# A nanobody against a Veillonellaceae FeoA domain protein

The target was a FeoA domain protein from Veillonellaceae.

Target sequence: MPLSMLQRGESGVVKSIHGKQKDIRHLADLGVVVGATVKAVNEIEGNIIIEVKGSRLAMNKIMANRIILDV

Starting nanobody, numbered sequentially along the chain: QVQLQESGGGLVQPGGSLRLSCAASGFTVSSYLMGWVRQAPGEGREWVSAINPSGDEIYYADSVKGRFTIARDNVKNTLYLLMDSLKSDDTAVYYCARRYDRRGGNGRARFYWGQGTQVTVSS

Folding the sequences together gives this model.
Amino acid sequence: MPLSMLQRGESGVVKSIHGKQKDIRHLADLGVVVGATVKAVNEIEGNIIIEVKGSRLAMNKIMANRIILDV
Amino acid sequence: QVQLQESGGGLVQPGGSLRLSCAASGFTVSSYLMGWVRQAPGEGREWVSAINPSGDEIYYADSVKGRFTIARDNVKNTLYLLMDSLKSDDTAVYYCARRYDRRGGNGRARFYWGQGTQVTVSS
């Protein structure tokens, strides 16, 4: 299931990340890697706020659709 | 109480079409996130499509975009997967899925699954 479809309060473990290598590397620098647990915190104007390793970050739904969770 | 019954699978040739059905009971299909998940032998599960309750957000895996269409009929309380231009790589058991009721809680995303329907694409 894509990260973009988590409800507020739900979490999942990252199974795969698709897209350009530059984007994959950028997500990895922020802690978003295969095996990481991500939690949906909020959604604001089409952006999803997630929590990973105690930090929060925002991404648009296009990027969130590329992050596939093992659910 | 919650039941999901998949049907419509079968043997088809490459390039063929199928329509999978998921008859739901114990809940209303438009009240929950629902989707289709497939599993080929020796592989993990792959979400191929999902639709949110309002129906305005729909997900397709890159491997099926342009070939598969998710739809639902609220009168028949049924979820569909229309599959066109089928390939051998689409061979799998296809499961209908519904999100758990998560009133007031945090935790891992969880889903109800049906028994599955086999799709085999072979010449």
């Amino acid at each position: 299931m894509p990260l973009s479809m988590l409800q507020r309060g739900e979490s999942g473990v990252v199974k795969s990340i698709h897209g350009k290598q530059k984007d994959i590397r950028h997500l990895a620098d922020l802690g978003v890697v295969v095996g990481a647990t991500v939690k949906a915190v909020n959604e604001i104007e089409g952006n999803i706020i997630i929590e990973v390793k105690g930090s929060r970050l925002a991404m648009n739904k296009i990027m969130a659709n590329r992050i596939i969770l093992d659910v | 109480q919650v039941q999901l019954q998949e049907s419509g699978g079968g043997l088809v040739q490459p390039g063929g079409s199928l329509r999978l059905s998921c008859a739901a009971s114990g809940f209303t299909v438009s009240s929950y996130l629902m989707g289709w998940v497939r599993q080929a032998p020796g592989e993990g599960r792959e979400w191929v499509s999902a639709i949110n309750p309002s129906g305005d957000e729909i997900y397709y895996a890159d491997s099926v975009k342009g070939r598969f269409t998710i739809a639902r009929d609220n009168v028949k309380n049924t979820l569909y997967l229309l599959m066109d231009s089928l390939k051998s790589d689409d061979t799998a058991v296809y499961y209908c899925a519904r999100r758990y009721d998560r009133r007031g809680g945090n935790g891992r995303a969880r889903f109800y699954w049906g028994q599955g329907t086999q799709v085999t694409v072979s010449s």

Every structure and outcome here was computed rather than measured, with each effect inferred by comparing the predicted interface of a mutant with that of its parent, the best design so far.

## The methionine surface and the CDR3 backbone

Leu33→Asp in CDR1 and Phe111→Leu in CDR3 together made a poorer predicted binder. In the parent, Leu33 lay against target Met5, and Phe111 against target Met1 and Val71. The mutant could not be placed reliably on the target. A carboxylate beside methionine and a smaller side chain at 111 could each have weakened this nonpolar packing.

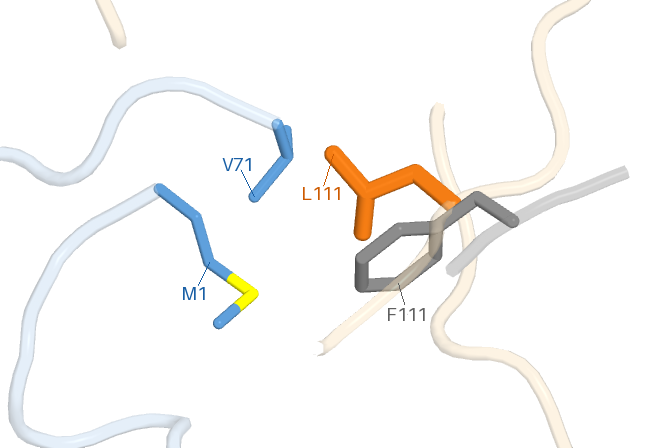
Phe111→Leu beside target Met1 and Val71, with the old side chain in gray, the new one in orange and target residues in blue. Here and below, any dashes link polar atoms that lie close in one sampled model; the text follows the consensus of the predictions, so the two can differ.

With Leu33→Gly and Tyr59→Val, the modelled interface deteriorated. Tyr59, in CDR2, had covered target Pro2 and shared target Met5 with Leu33. No dependable binding geometry emerged, plausibly because both mutations removed carbon from the same hydrophobic patch.

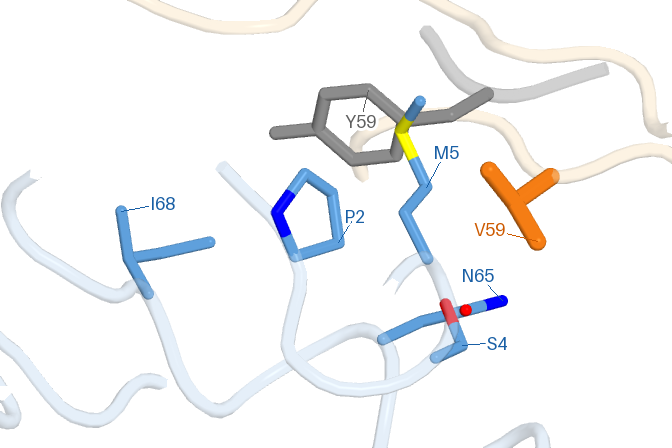
Tyr59→Val with target Pro2, Met5, Asn65 and Ile68.

Ala109→His, alone in CDR3, was expected to hurt severely. The alanine had rested on target Glu10 while its backbone hydrogen-bonded to that of target Ser11. The mutant's position was uncertain, but a rigid, polar ring may have fitted badly where the two main chains came so close.

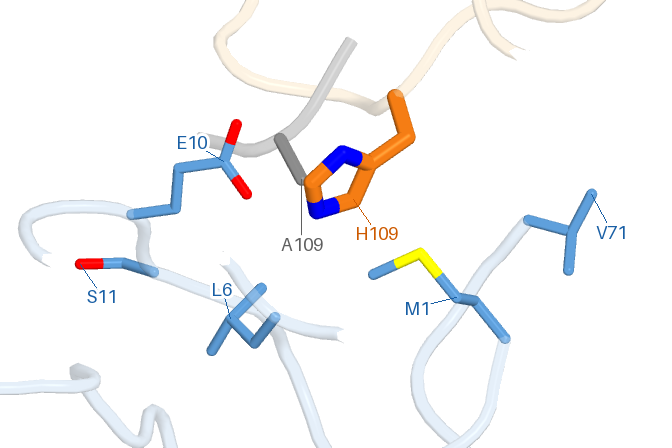
Ala109→His among target Met1, Leu6, Glu10 and Ser11.

## CDR2 and the patch around target Pro2

Tyr59→Met combined with Arg102→Asn gave a much poorer predicted binder. The mutant lacked the ring that had covered target Pro2 and Met5, as well as a CDR3 arginine that had grazed target Gln7 and Glu10. It yielded no trustworthy complex, and the two losses could not be separated.

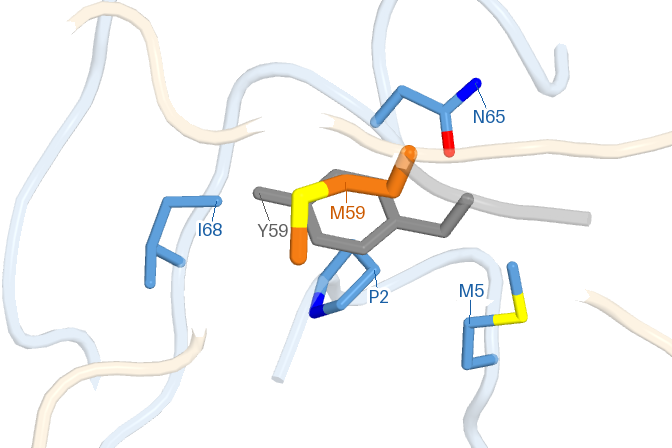
Tyr59→Met near target Pro2, Met5, Asn65 and Ile68.

With Tyr59→Trp alone, the modelled interface improved. Tryptophan kept the contacts with target Pro2 and Met5 and extended to target Asn65 and Ile68. The larger indole probably spanned this patch more fully, outweighing the loss of a backbone hydrogen bond between binder Gly107 and target Gly9. This mutant became the parent.

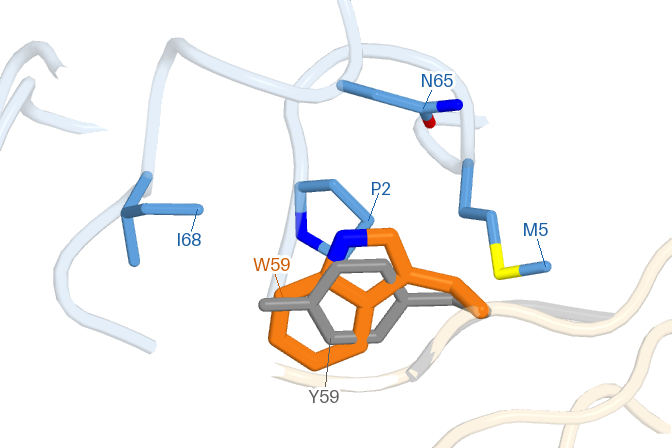
Tyr59→Trp near target Pro2, Met5, Asn65 and Ile68.

The reversal Trp59→Tyr, made with Asp101→Glu, was expected to hurt. Tyrosine touched target Pro2, Met5 and Ile68 but fell short of Asn65. Neither acid at CDR3 position 101 made a lasting contact, so the smaller ring was the likelier cause.

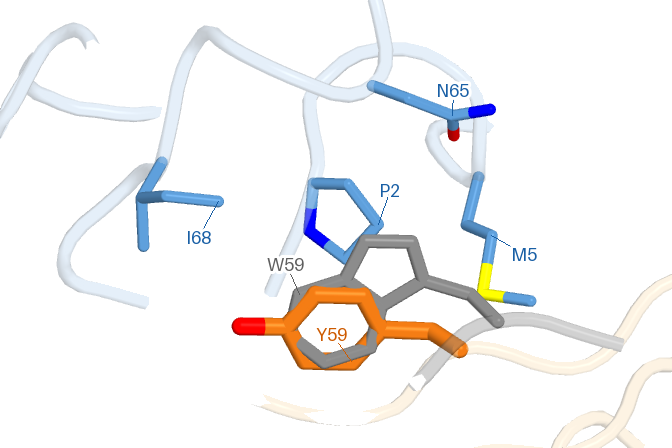
Trp59→Tyr near target Pro2, Met5, Asn65 and Ile68.

## Around target Met5, Glu10 and Ser11

Ala50→Phe and Arg108→Tyr produced a poorer predicted binder. Phe50, in CDR2, met target Met5 as alanine had, and Tyr108 turned glancing CDR3 contacts into packing against target Ser11, Val13 and Thr37. However, binder Trp59 left target Asn65 and Ile68 and bonded to Ser4, while framework Trp47 exchanged target Val71 for Pro2. The added bulk may have displaced contacts worth more than those it supplied.

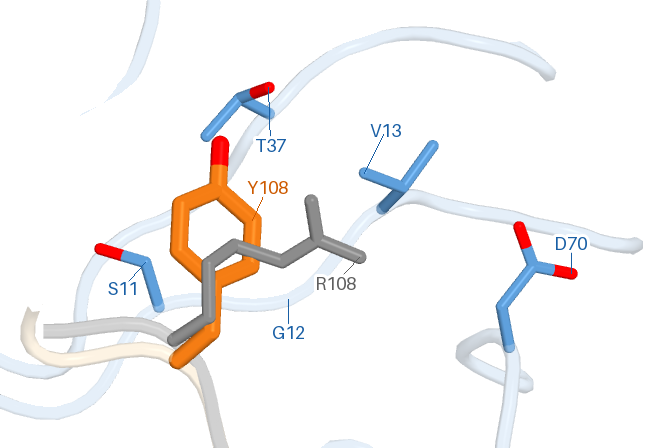
Arg108→Tyr with target Ser11, Val13, Thr37 and Asp70.

After Arg99→Ala and Phe111→Met, the modelled interface deteriorated sharply. Arg99, in CDR3, had formed a salt bridge with target Glu10, lain against Gln7 and Glu10, and hydrogen-bonded to the backbone of target Met5. Alanine could replace none of the polar interactions, and the ring over target Met1 and Val71 was also gone. Either loss might explain why no reliable complex was found.

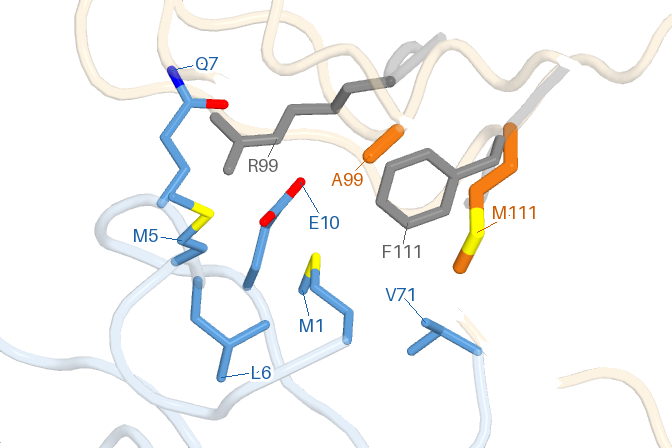
Arg99→Ala and Phe111→Met, superimposed on the parent's pose, with target Met1, Met5, Gln7, Glu10 and Val71.

Pairing Trp59→Tyr with Ala109→Val was expected to hurt. Val109 preserved the backbone bond to target Ser11 and added packing on target Met1 and Leu6, and binder Leu33 also reached that methionine. Tyr59 again missed target Asn65. Any benefit from valine was apparently too small to offset the loss of the indole.

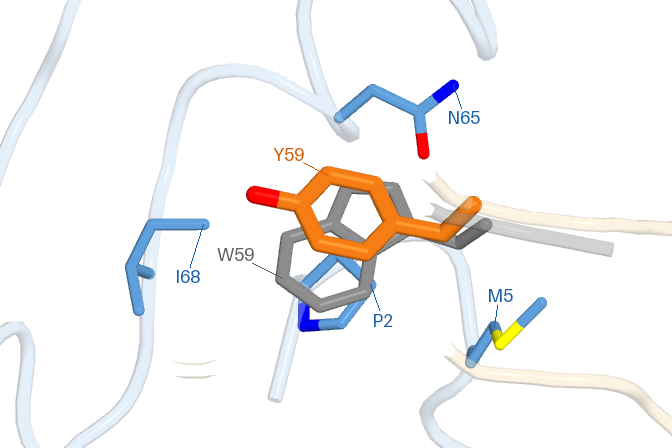
Trp59→Tyr beside target Pro2, Met5, Asn65 and Ile68.

Leu33→Val by itself gave a poorer predicted binder. Valine still touched target Met5, which gained a contact with binder Asn52 and lost one with binder Trp59. The shorter, β-branched side chain seemed to rearrange the packing around the methionine, so even a conservative exchange carried a cost.

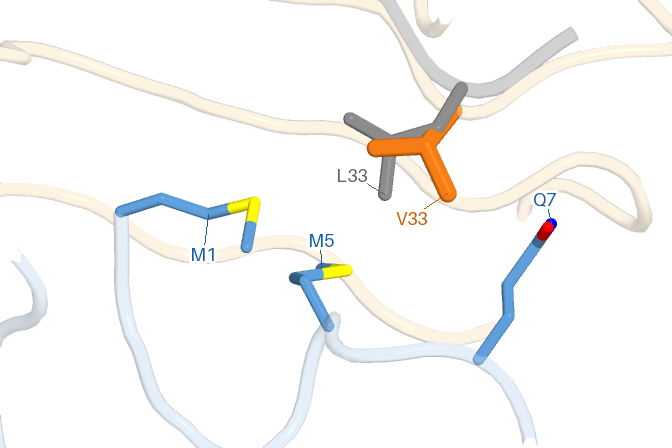
Leu33→Val with target Met1, Met5 and Gln7.

Leu33→Ile together with Gly107→Asp was expected to hurt greatly. Ile33 touched target Gln7 as well as Met5, Asp107 formed a salt bridge with target Lys39, and binder Glu57 packed against target Lys61. Yet target Met5 lost both its contact with binder Trp59 and its backbone hydrogen bond from binder Arg99. Disturbance around that methionine may have outweighed the gains, although either mutation could have been responsible.

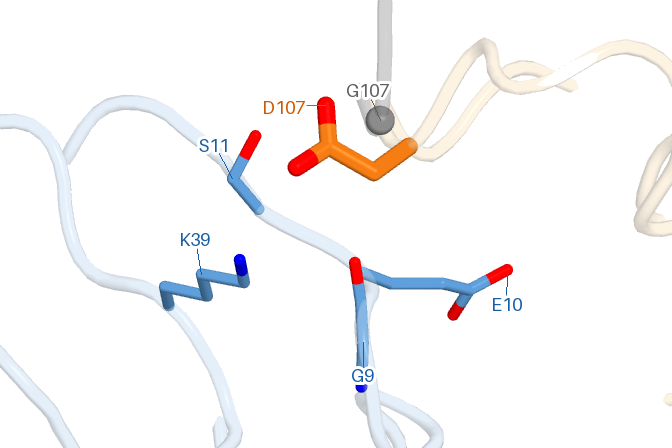
Gly107→Asp with target Gly9, Glu10, Ser11 and Lys39.

Arg108→Pro and Ala109→Ile yielded a better predicted binder. Ile109 reached target Met1 and Leu6 while retaining the contact with Glu10 and the backbone bond to Ser11. Pro108 only brushed target Ser11, but may have stiffened the loop. Backbone hydrogen bonds also formed from binder Gly107 to target Gly9 and from binder Gly104 to target Gln7.

Fuller packing and backbone pairing probably compensated for binder Trp59 leaving target Met5 and binder Asp101 approaching the like charge of target Glu10. Neither mutation was tested alone, and both were carried forward.

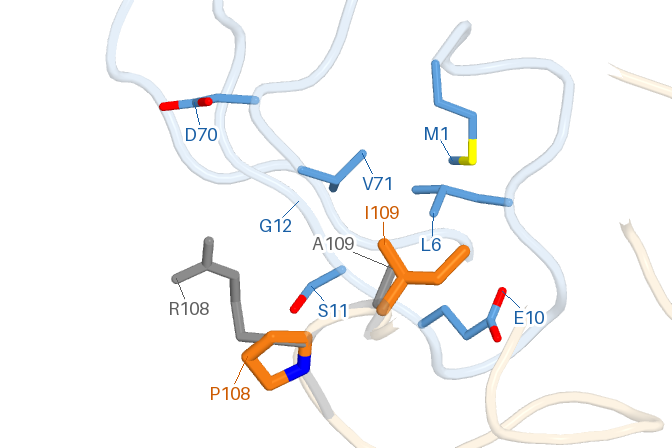
Arg108→Pro and Ala109→Ile with target Met1, Leu6, Glu10 and Ser11.

When Leu33→Tyr and Ile109→Val were made in this new parent, the modelled interface deteriorated. Valine kept the same partners as isoleucine, whereas Tyr33 lay on target Gln7 instead of Met5. Framework Val37 and Trp47 gained nonpolar contacts, but Trp59 lost its packing on target Asn65 and Ile68 and a hydrogen bond to the Asn65 backbone. The pattern suggested that the larger residue at 33 had shifted the binder.

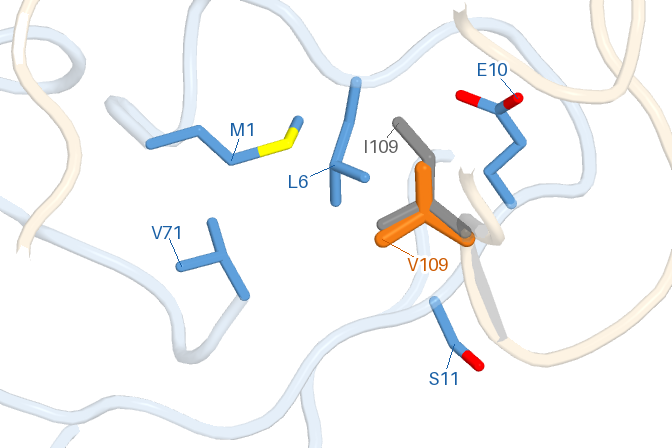
Ile109→Val among target Met1, Leu6, Glu10 and Ser11.

## The rim at target Lys39 and the CDR2 face

Asn106→Glu left the modelled interface about as good as before. Where the CDR3 asparagine had skimmed target Gly9 and Lys39, glutamate packed against both and formed a salt bridge with the lysine. Binder Gly104 lost its bond to target Gln7, and binder Asp101 moved away from target Glu10. These changes may have cancelled, and exposed ion pairs often contribute little. The parent was retained.

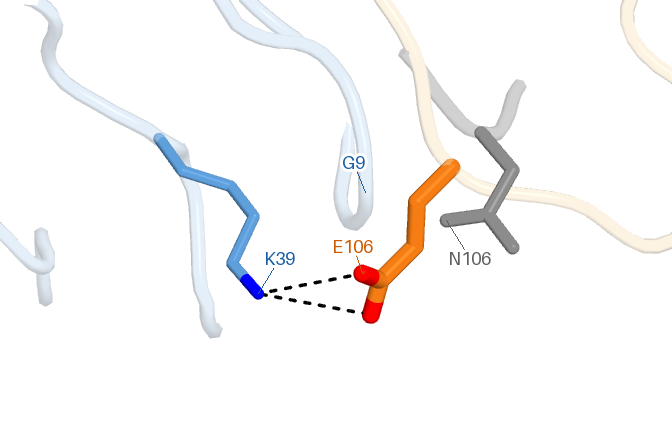
Asn106→Glu beside target Gly9 and Lys39.

The mutant carrying Trp59→Met and Asn106→Tyr was a far poorer predicted binder. Tyr106 lay against target Gly9 and Lys39, but Met59 reached only target Pro2 and Met5, giving up Ile68 and both the packing and the hydrogen bond at Asn65. A flexible thioether was probably a weak substitute for the broad indole and its NH donor.

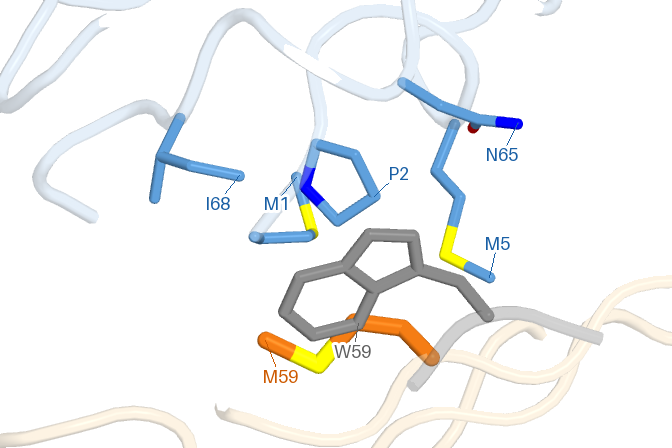
Trp59→Met with target Pro2, Met5, Asn65 and Ile68.

Ala50→Arg with Asn106→Gly was expected to hurt badly. The parent's residues had lightly touched the target, Ala50 at target Met5 and Asn106 at target Gly9 and Lys39. Neither replacement held a persistent contact, and the nanobody bound in a different pose. A long, charged side chain may have been hard to accommodate beside the methionine.

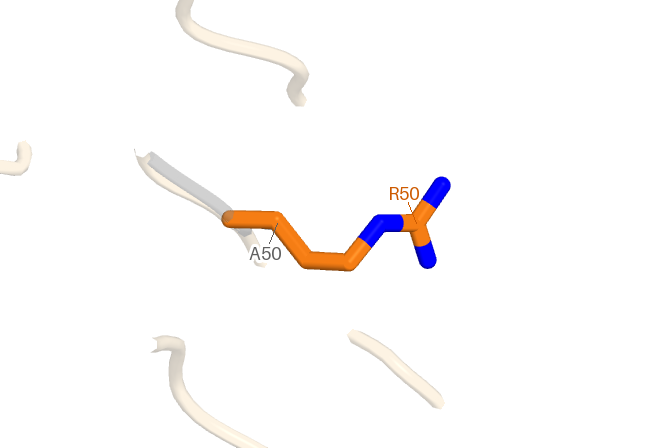
Ala50→Arg, with the parent superimposed on the new pose and no target residue near enough to be drawn.

Pro53→Ala and Gly107→Glu were together expected to help. CDR2 position 53 had no stable target contact before or after. Glu107 kept the backbone bonds to target Gly9 and Ser11, although its charge sat near target Glu10. Elsewhere, binder Trp47 bonded to the backbone of target Val71, and binder Arg102 bonded to that of target Arg8 and packed against Glu10. Binder Asp101 drew away from that glutamate, while binder Gly104 lost its bond to target Gln7.

The mutated residues' own contacts did not explain the gain, which may have come from adjustment of the loops. Both mutations passed into the parent.

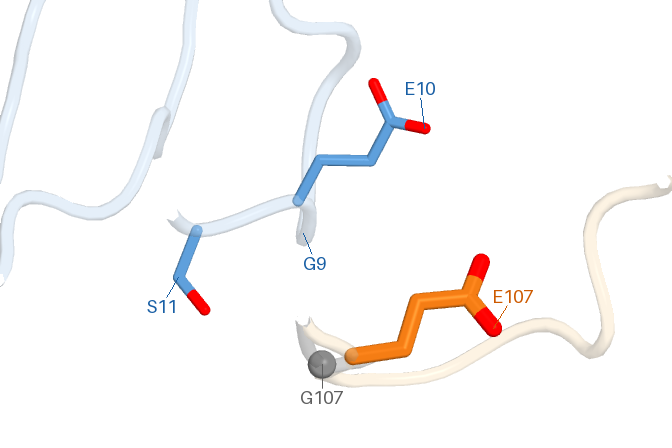
Gly107→Glu beside target Gly9, Glu10 and Ser11.

With Trp59→Asn and Asn106→Gln, the modelled interface deteriorated markedly, and no binding geometry could be trusted. Asn106 had rested on target Lys39, and glutamine offered similar chemistry. The more probable cause was the small amide at 59, unlikely to span target Pro2, Asn65 and Ile68.

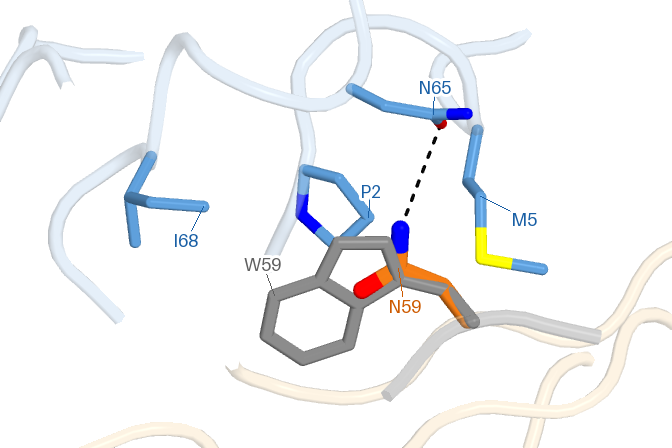
Trp59→Asn near target Pro2, Met5, Asn65 and Ile68.

## The interface as a whole

The best design carried Pro53→Ala, Tyr59→Trp, Gly107→Glu, Arg108→Pro and Ala109→Ile. It was a far better predicted binder than the starting nanobody, and its interface was modelled with confidence.

Final sequence: QVQLQESGGGLVQPGGSLRLSCAASGFTVSSYLMGWVRQAPGEGREWVSAINASGDEIWYADSVKGRFTIARDNVKNTLYLLMDSLKSDDTAVYYCARRYDRRGGNEPIRFYWGQGTQVTVSS

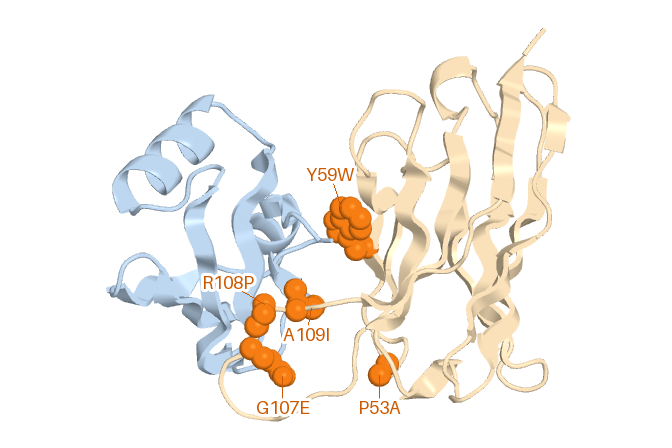
The final complex, with the target in pale blue, the binder in pale orange and side chains that differ from the start as orange spheres.

The predictions favored closely fitted cover of the target's nonpolar surface. The clearest preference was for tryptophan at binder position 59, against target Pro2, Asn65 and Ile68. It was the only mutation to help in isolation, and every mutant that replaced it fared worse. Target Met5 was best served by binder Leu33 and a small Ala50, while binder Trp47 and Phe111 covered target Met1 and Val71, with binder Trp113 also on the valine.

Along the target strand from Gly9 to Ser11, the predictions favored backbone pairing through binder positions 107 and 109, with Pro108 between them and an aliphatic Ile109 reaching target Met1 and Leu6. Binder Arg99 and Arg102 complemented target Gln7 and Glu10, and binder Glu57 paired with target Lys61.

The predictions disfavored histidine at 109 and valine at 33. On the less direct evidence of paired mutations, they also disfavored other replacements of Leu33, smaller residues at 59, bulk at 50 and the joint loss of Arg99 and Phe111. Added salt bridges to target Lys39 brought no net gain, and new contacts at the rim did not compensate for disturbed packing in the hydrophobic patch.